# Substitutions in a minibinder against a hemerythrin-like protein

The target was the hemerythrin-like domain-containing protein from Arhodomonas sp. KWT.

Target sequence: MGFLHQLREEQAAIRERLDALERGLAAFHAADHPDARALHDDTLALVQALLPHHVHETQALARCLAAHEGNGRAEALRRAAERVLECGQALLEQLEDIEEDIVIPRDRLPTLGERFITVTREQLRREEQELLDAAEDTLSAGEWRRLAKSHTGATADRG

Starting binder: MSKEKYLEIAKELIEILEENKDELSESDLRMVRIRKFTADRLKRRPEKQDIDDLEKFAKSIFIFAYGKPPEESEEYKRYWRRFRR

The predicted pose of the binder on its target:
């Protein structure tokens, strides 16, 4: 139960951070003297959280499920996670340009921000409504124990 | 373990993955590059980072590289001790 619980807690935390980033981007766009540093901090925290969540934890789950259903879901989730992280990196790069006083089109940052938030929310929805439900219905207790030992033992495993 | 030590470990692990890039798929290599990008930015302001998040970040790279958590590996324990000097 620990691994699935951990994933759900991570998804909730990521959603909260996405909501805060969305509010921060709107405030930045409306501000007379906007501060890109705060947005960079928020975006970096999201990318940092998304890396273990998408690239390892949900991929490990999808690969385990692939033994039962084939590789299609794992491959699709991997491509989507890559897209999410590339969008996050692009947003960070744009915020860095702003901090370095590089002139950019006014709508560029809102476009990159909306793209990152949208693709990330869609990936989280897919995880909750498709991946977690399928894994919960399909994986054995042994498979869940193996996943927990491999990916959550570092923080939840207290000997 | 300090925030700075977790970032040092992450950097070392990323360097190991880069040294073995010919054994990685293009998809894996893209993720290594994003991890490096992220680690470089986290290092600029380590005091702003949450220590539990940095631990998770570093441990996820270790699991990617070695296939198991650092607490279950004697290699990891030796590796951490080398960085503490």
């Amino acid at each position: 139960m620990g691994f699935l619980h951990q994933l759900r807690e991570e998804q909730a935390a990521i959603r909260e951070r996405l909501d805060a980033l969305e509010r921060g981007l709107a405030a930045f766009h409306a501000a007379d003297h906007p501060d890109a540093r705060a947005l960079h901090d928020d975006t970096l925290a999201l990318v940092q959280a998304l890396l273990p969540h998408h690239v390892h934890e949900t991929q490990a789950l999808a690969r385990c499920l692939a033994a039962h259903e084939g590789n299609g879901r794992a491959e699709a989730l991997r491509r989507a996670a890559e897209r999410v992280l590339e969008c996050g990196q692009a947003l960070l790069e744009q915020l860095e340009d702003i901090e370095e006083d590089i002139v950019i089109p006014r709508d560029r940052l809102p476009t990159l921000g909306e793209r990152f938030i949208t693709v990330t929310r869609e990936q989280l929805r897919r995880e909750e409504q498709e991946l977690l439900d399928a894994a919960e219905d399909t994986l054995s207790a042994g498979e869940w124990r193996r996943l927990a030992k491999s990916h959550t033992g570092a923080t939840a495993d207290r000997g | 373990m300090s925030k700075e030590k977790y970032l040092e470990i992450a950097k070392e692990l990323i360097e190991i993955l880069e040294e073995n890039k010919d054994e990685l798929s293009e998809s894996d290599l893209r993720m290594v590059r994003i991890r490096k990008f992220t680690a470089d930015r986290l290092k600029r302001r380590p005091e702003k980072q949450d220590i539990d998040d940095l631990e998770k970040f570093a441990k996820s790279i270790f699991i990617f590289a070695y296939g198991k958590p650092p607490e279950e590996s004697e290699e990891y324990k030796r590796y951490w001790r080398r960085f503490r000097r």

Every structure described here, and every rise, fall or lack of change in affinity, was computed rather than measured.

## Helix 2 and the loop beyond it

The first mutant carried L42R in the binder's helix 2, where leucine had rested against the target's L44 and Q48. Predicted affinity fell sharply. The arginine hydrogen-bonded to Q48 but gave up L44, and the binder shifted on the target. A polar bond was apparently a poor exchange for snug hydrophobic packing.

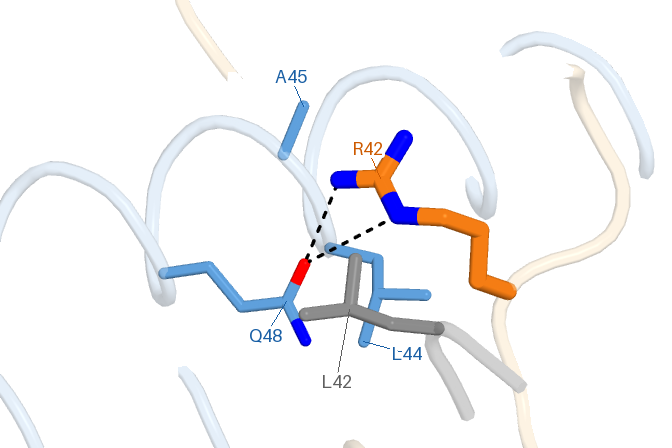
L42R, with the old side chain in gray, the new one in orange, and target residues L44, A45 and Q48 in blue. In every panel, a dashed line is a polar contact in that particular model; the text counts only contacts that most of the models share.

R41K, also made on the starting design, replaced an arginine that lay against target H40 and L44 and formed a salt bridge with E96. The fall in predicted affinity was large. Lysine kept the charge and the same partners, so the contacts did not explain the loss.

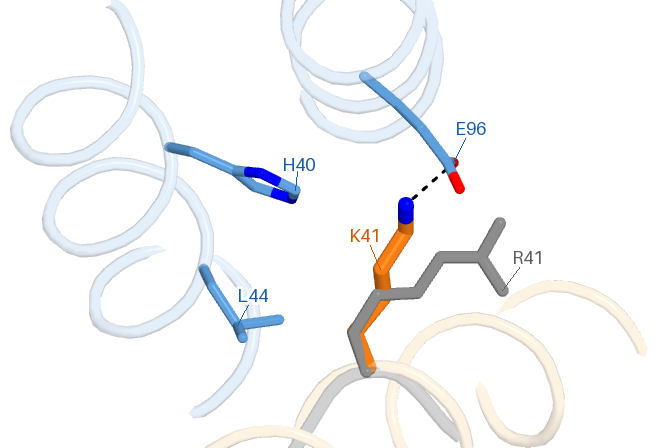
R41K beside target residues H40, L44 and E96.

P46R changed a proline late in helix 2 that had no lasting contact with the target. Predicted affinity rose, and this mutant became the current lead. The arginine made no steady contact either, but its neighbor R45 now reached target H40 and E99, and binder I63 met target V55, while some contacts elsewhere lapsed. Proline disrupts helical hydrogen bonding, so removing it may have let this turn present R45 better.

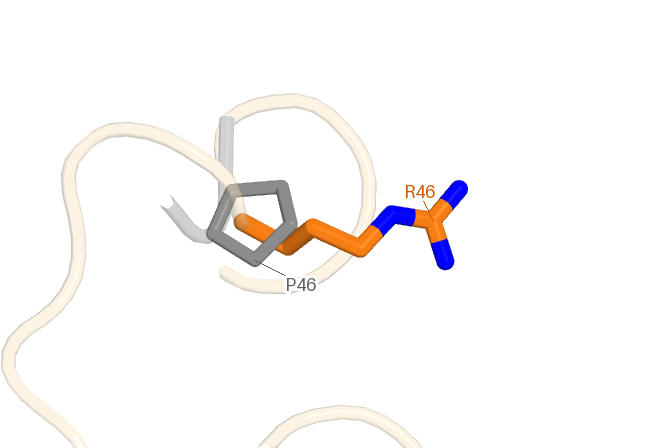
P46R, with no target residue near enough to draw.

With R46 carried forward, I34N replaced a helix 2 isoleucine that touched target L85 and E86. Predicted affinity fell steeply. Asparagine stayed against L85 and hydrogen-bonded to its backbone and to target Q89, but those bonds probably did not repay the cost of taking an amide out of water and setting it beside a leucine.

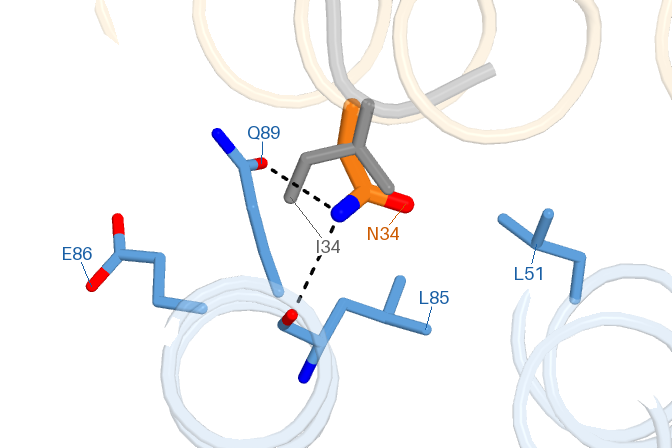
I34N among target residues L51, L85, E86 and Q89.

D50E lengthened an acidic side chain in the loop between binder helices 2 and 3, where aspartate had no regular partner on the target. Predicted affinity fell a long way. The mutant could not be placed reliably on the target, which left the cause unclear.

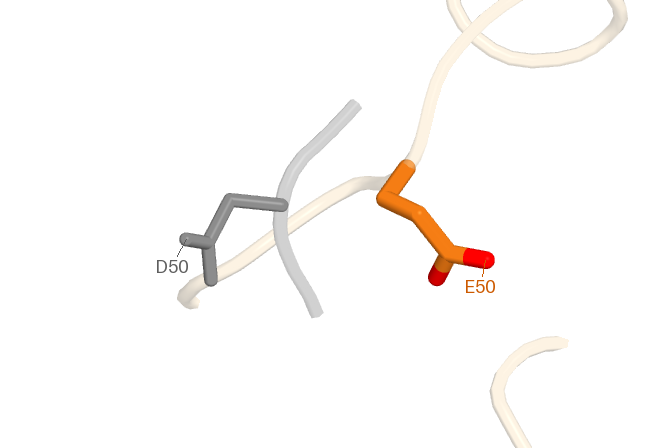
D50E laid onto the earlier design's pose, with no target residue close enough to show.

In helix 2, M31Y put an aromatic ring in place of a methionine that leaned on target E82. A large fall in predicted affinity followed. Tyrosine touched more of the target, spanning V55, E82 and L85 and hydrogen-bonding to the backbone of R78, yet binder I63 lost target V55. The rigid ring may have crowded a space better suited to a slimmer side chain.

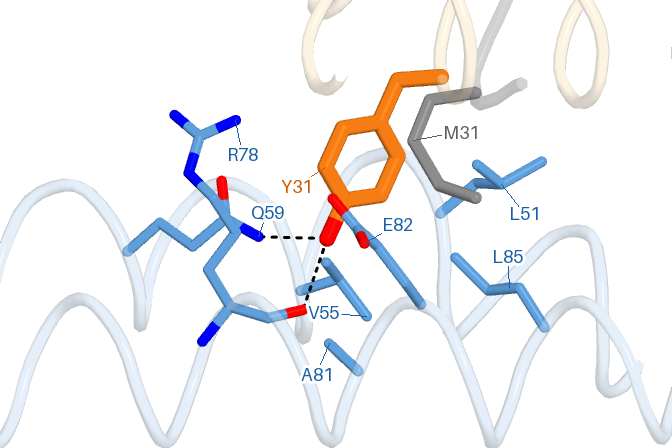
M31Y with nearby target residues, including V55, R78, E82 and L85.

L42F returned to the binder leucine that sat against target L44 and Q48. Predicted affinity fell far below that of the current lead. Phenylalanine retained both partners, but binder R41 came away from target H40, and binder D53 lost its backbone hydrogen bond with target Q48. Taken with L42R, this suggested that size and shape mattered here as well as hydrophobicity.

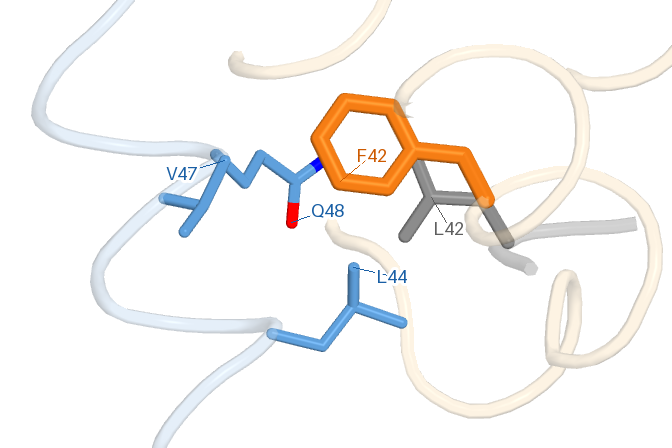
L42F next to target residues L44, V47 and Q48.

R35Y exchanged a helix 2 arginine whose only steady partner was target L51. Predicted affinity rose, making the design with both P46R and R35Y the current lead. Tyrosine also lay against L51, and around it binder M31, I34 and F57 gained contacts with target L85, L51 and Q48, respectively, although binder R30 lost a salt bridge to target E86. A neutral ring probably suited this leucine patch better than an unpaired charge.

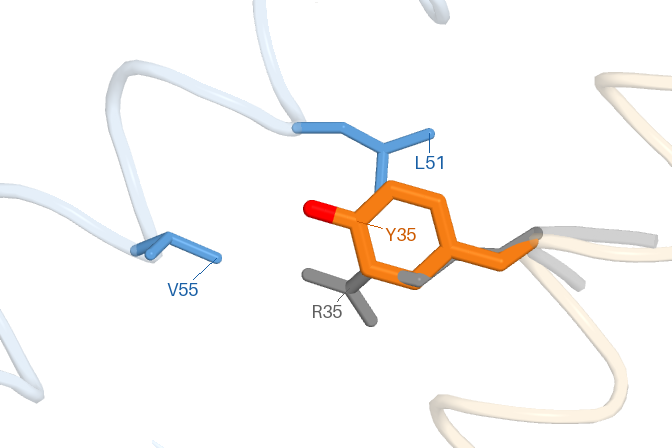
R35Y facing target residues L51 and V55.

## Helix 3 and its neighbors

F64K placed a lysine in binder helix 3, where phenylalanine had only grazed target V55, Q59 and R78. Predicted affinity fell heavily, and no dependable model of the complex emerged. Such light contacts hardly accounted for that. The ring may have supported the binder's own fold, or the new charge may have been repelled by target R63 and R78.

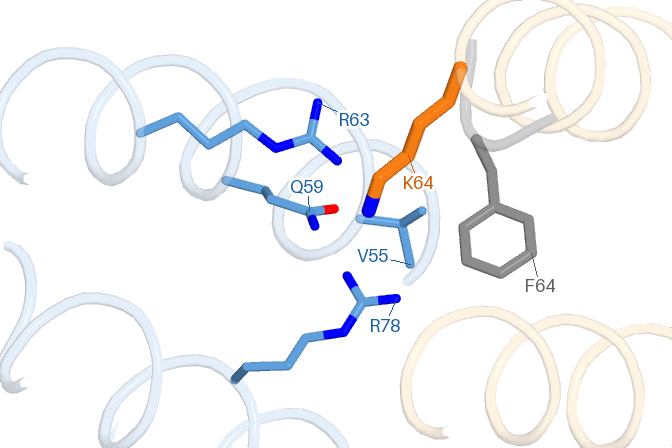
F64K with target residues V55, Q59, R63 and R78.

D50E was then made in the lead carrying Y35, whose loop aspartate still had no stable hold on the target. Predicted affinity was essentially unchanged, and the substitution was not kept. Glutamate likewise found no partner. The earlier fall may therefore have reflected the sequence background or an uncertain prediction, rather than a need for aspartate.

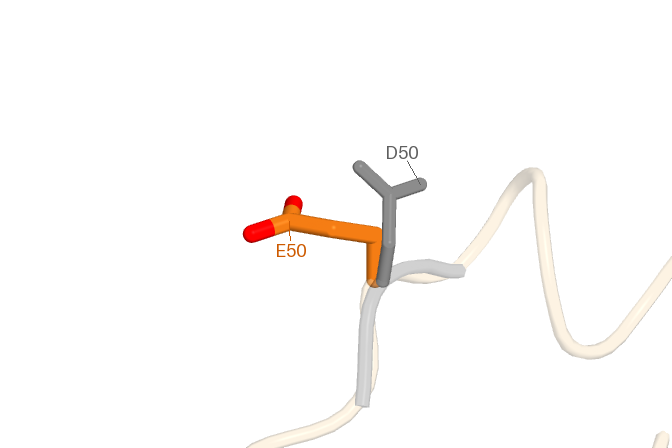
D50E, with no target residue within drawing distance.

F57Y added a hydroxyl to a helix 3 ring that nestled against target Q48 and L51. This brought a steep fall in predicted affinity. Tyrosine held on to L51 but lost Q48, and the backbone hydrogen bond between binder D53 and that glutamine also went. There may have been too little room for a polar tip on the ring.

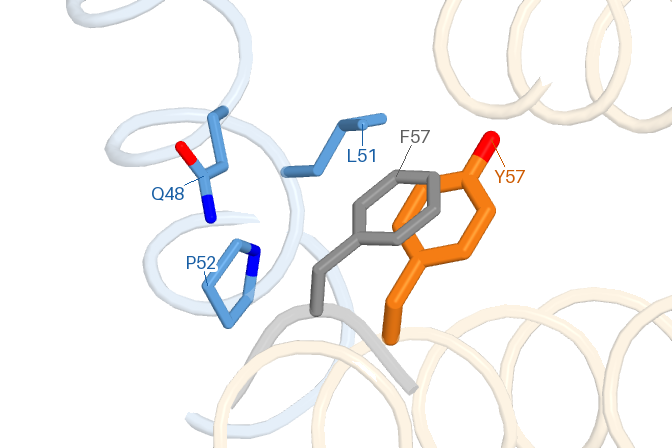
F57Y alongside target residues Q48, L51 and P52.

L42R came up on the current lead too, with the leucine still seated on target L44 and Q48. Predicted affinity fell sharply. Arginine touched both residues and hydrogen-bonded to Q48, but the binder shifted, and its I34 and T38 lost target L51. Accommodating the long, charged side chain seemed to pull helix 2 off the hydrophobic patch.

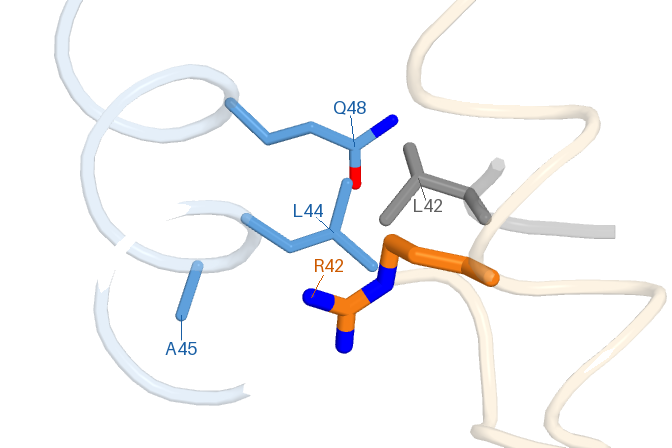
L42R with target residues L44, A45 and Q48.

## Along the face and flanks of helix 2

E26P introduced proline near the start of helix 2, replacing a glutamate with no persistent target contact. Predicted affinity held about level, so the current lead stood. Proline also stayed clear of the target, and was probably tolerated because the first turn of a helix does not need its backbone amides as donors.

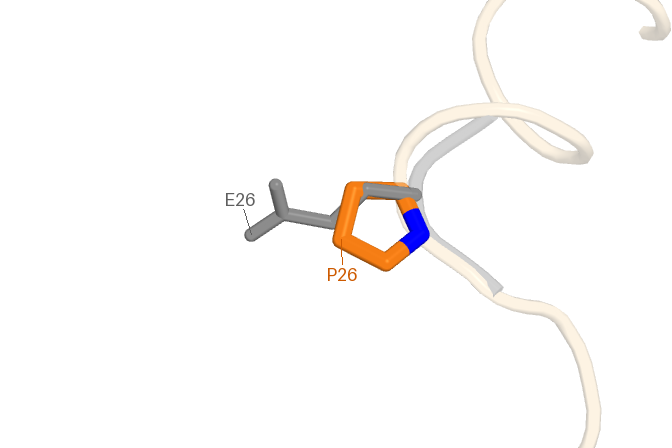
E26P, with no target residue close enough to appear.

S27F replaced a binder serine that hydrogen-bonded to target E82. There was little change in predicted affinity, and serine was retained. The phenylalanine lay across target R79 and E82, while binder M31 lost touch with E82, so the new packing may have just offset what was given up.

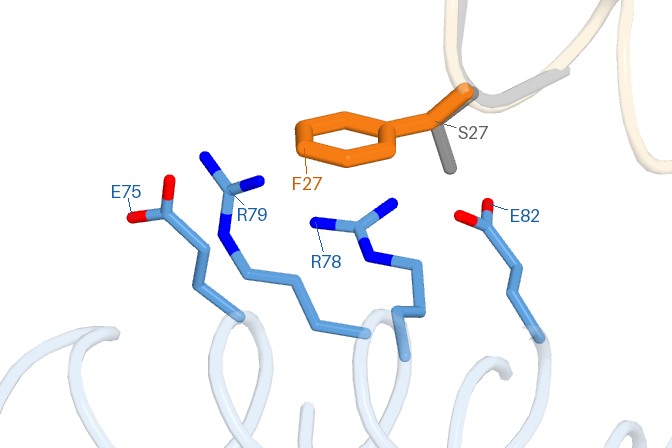
S27F near target residues E75, R78, R79 and E82.

M31I put a branched side chain where the binder's methionine contacted target E82 and L85. Predicted affinity scarcely moved, and the substitution was left behind. Isoleucine kept only E82; meanwhile binder F64 gained target V55 and binder F57 lost target L51. The site appeared to accept a medium aliphatic group more readily than tyrosine.

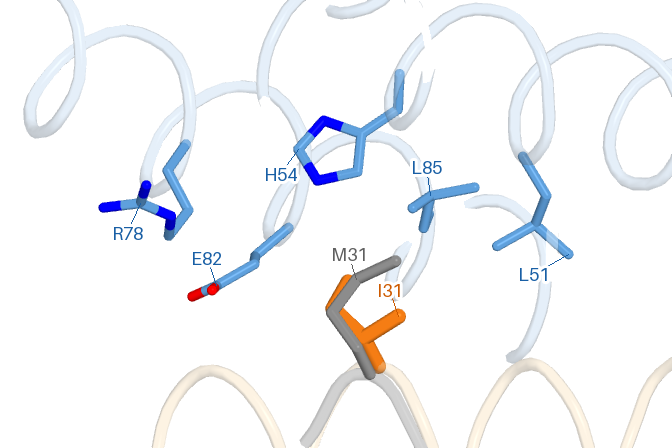
M31I among target residues L51, H54, R78, E82 and L85.

F37Y added a hydroxyl to the binder ring covering target Q89, L92 and E93. Predicted affinity stayed about the same, and the lead kept its phenylalanine. Tyrosine merely brushed Q89, but binder I34 and R41 both picked up contacts with that glutamine, perhaps compensating for the lost packing.

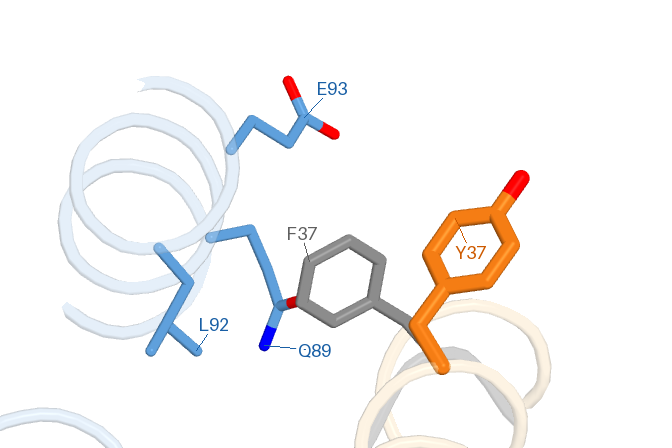
F37Y opposite target residues Q89, L92 and E93.

R41D reversed the charge of the binder arginine that touched target H40 and L44 and paired with E96. The mutant showed no clear change in predicted affinity and was not carried forward. Aspartate stayed against H40 and L44 and hydrogen-bonded to the histidine, while binder R44 took over the bridge to E96, which may have covered the loss. Positive charge at binder position 41 thus seemed dispensable, and the fall with lysine in the starting design remained unexplained.

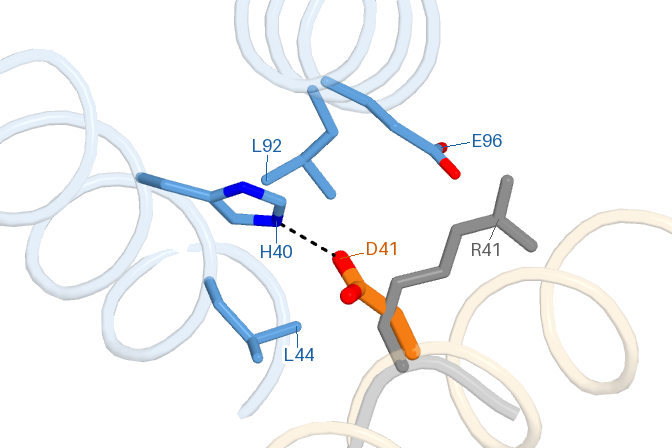
R41D with target residues H40, L44, L92 and E96.

R33E reversed another helix 2 charge, at an arginine that did not consistently engage the target. Predicted affinity was much as before, leaving the current lead in place. Glutamate found no steady partner either. A salt bridge appeared far along the chain, between binder R84 and target D157, with no evident benefit.

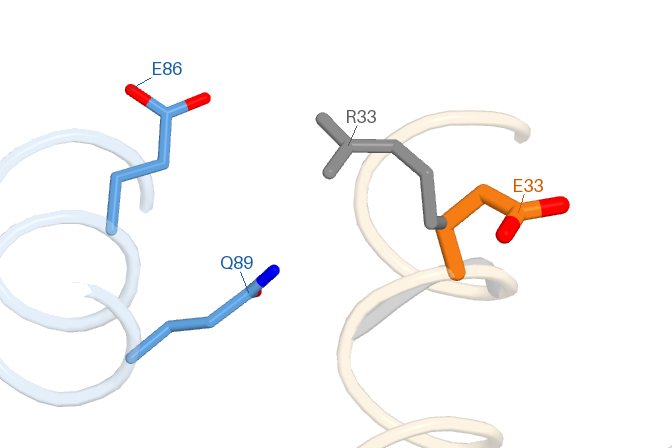
R33E near target residues E86 and Q89.

## The interface as a whole

The best design carried P46R and R35Y. Its predicted affinity was higher than that of the starting binder, and its interface was modelled with confidence.

Final binder: MSKEKYLEIAKELIEILEENKDELSESDLRMVRIYKFTADRLKRRREKQDIDDLEKFAKSIFIFAYGKPPEESEEYKRYWRRFRR

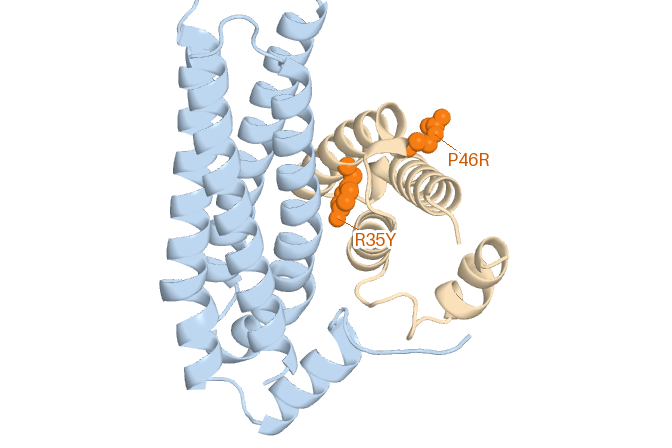
The final complex, with the target in pale blue, the binder in pale orange, and the substituted side chains Y35 and R46 as orange spheres.

The predictions favored a closely fitted, largely hydrophobic center, with binder I34, Y35, T38, L42 and F57 covering target L44, Q48, L51 and L85. Among the residues tried, that meant nonpolar isoleucine at 34, a neutral aromatic ring at 35, compact leucine at 42 and a ring without a hydroxyl at 57. Beside these, binder position 31 did best with a medium aliphatic side chain, and 64 with phenylalanine rather than lysine.

Around that center, the favored design paired opposite charges: binder D28 with target R78, and binder R30, R41, R45 and K48 with the target's acidic E82, E96, E99 and D41. Arginine was preferred to proline at binder position 46, while 41 accepted arginine or aspartate but fared poorly with lysine. Positions 26, 27, 33 and 37 each tolerated the substitution tried.

The predictions argued against adding charge, polarity or bulk where a hydrophobic side chain already fitted. New hydrogen bonds at binder positions 31, 34 and 42 all came with large falls in predicted affinity, so preserving the central packing appeared to matter more than adding polar contacts.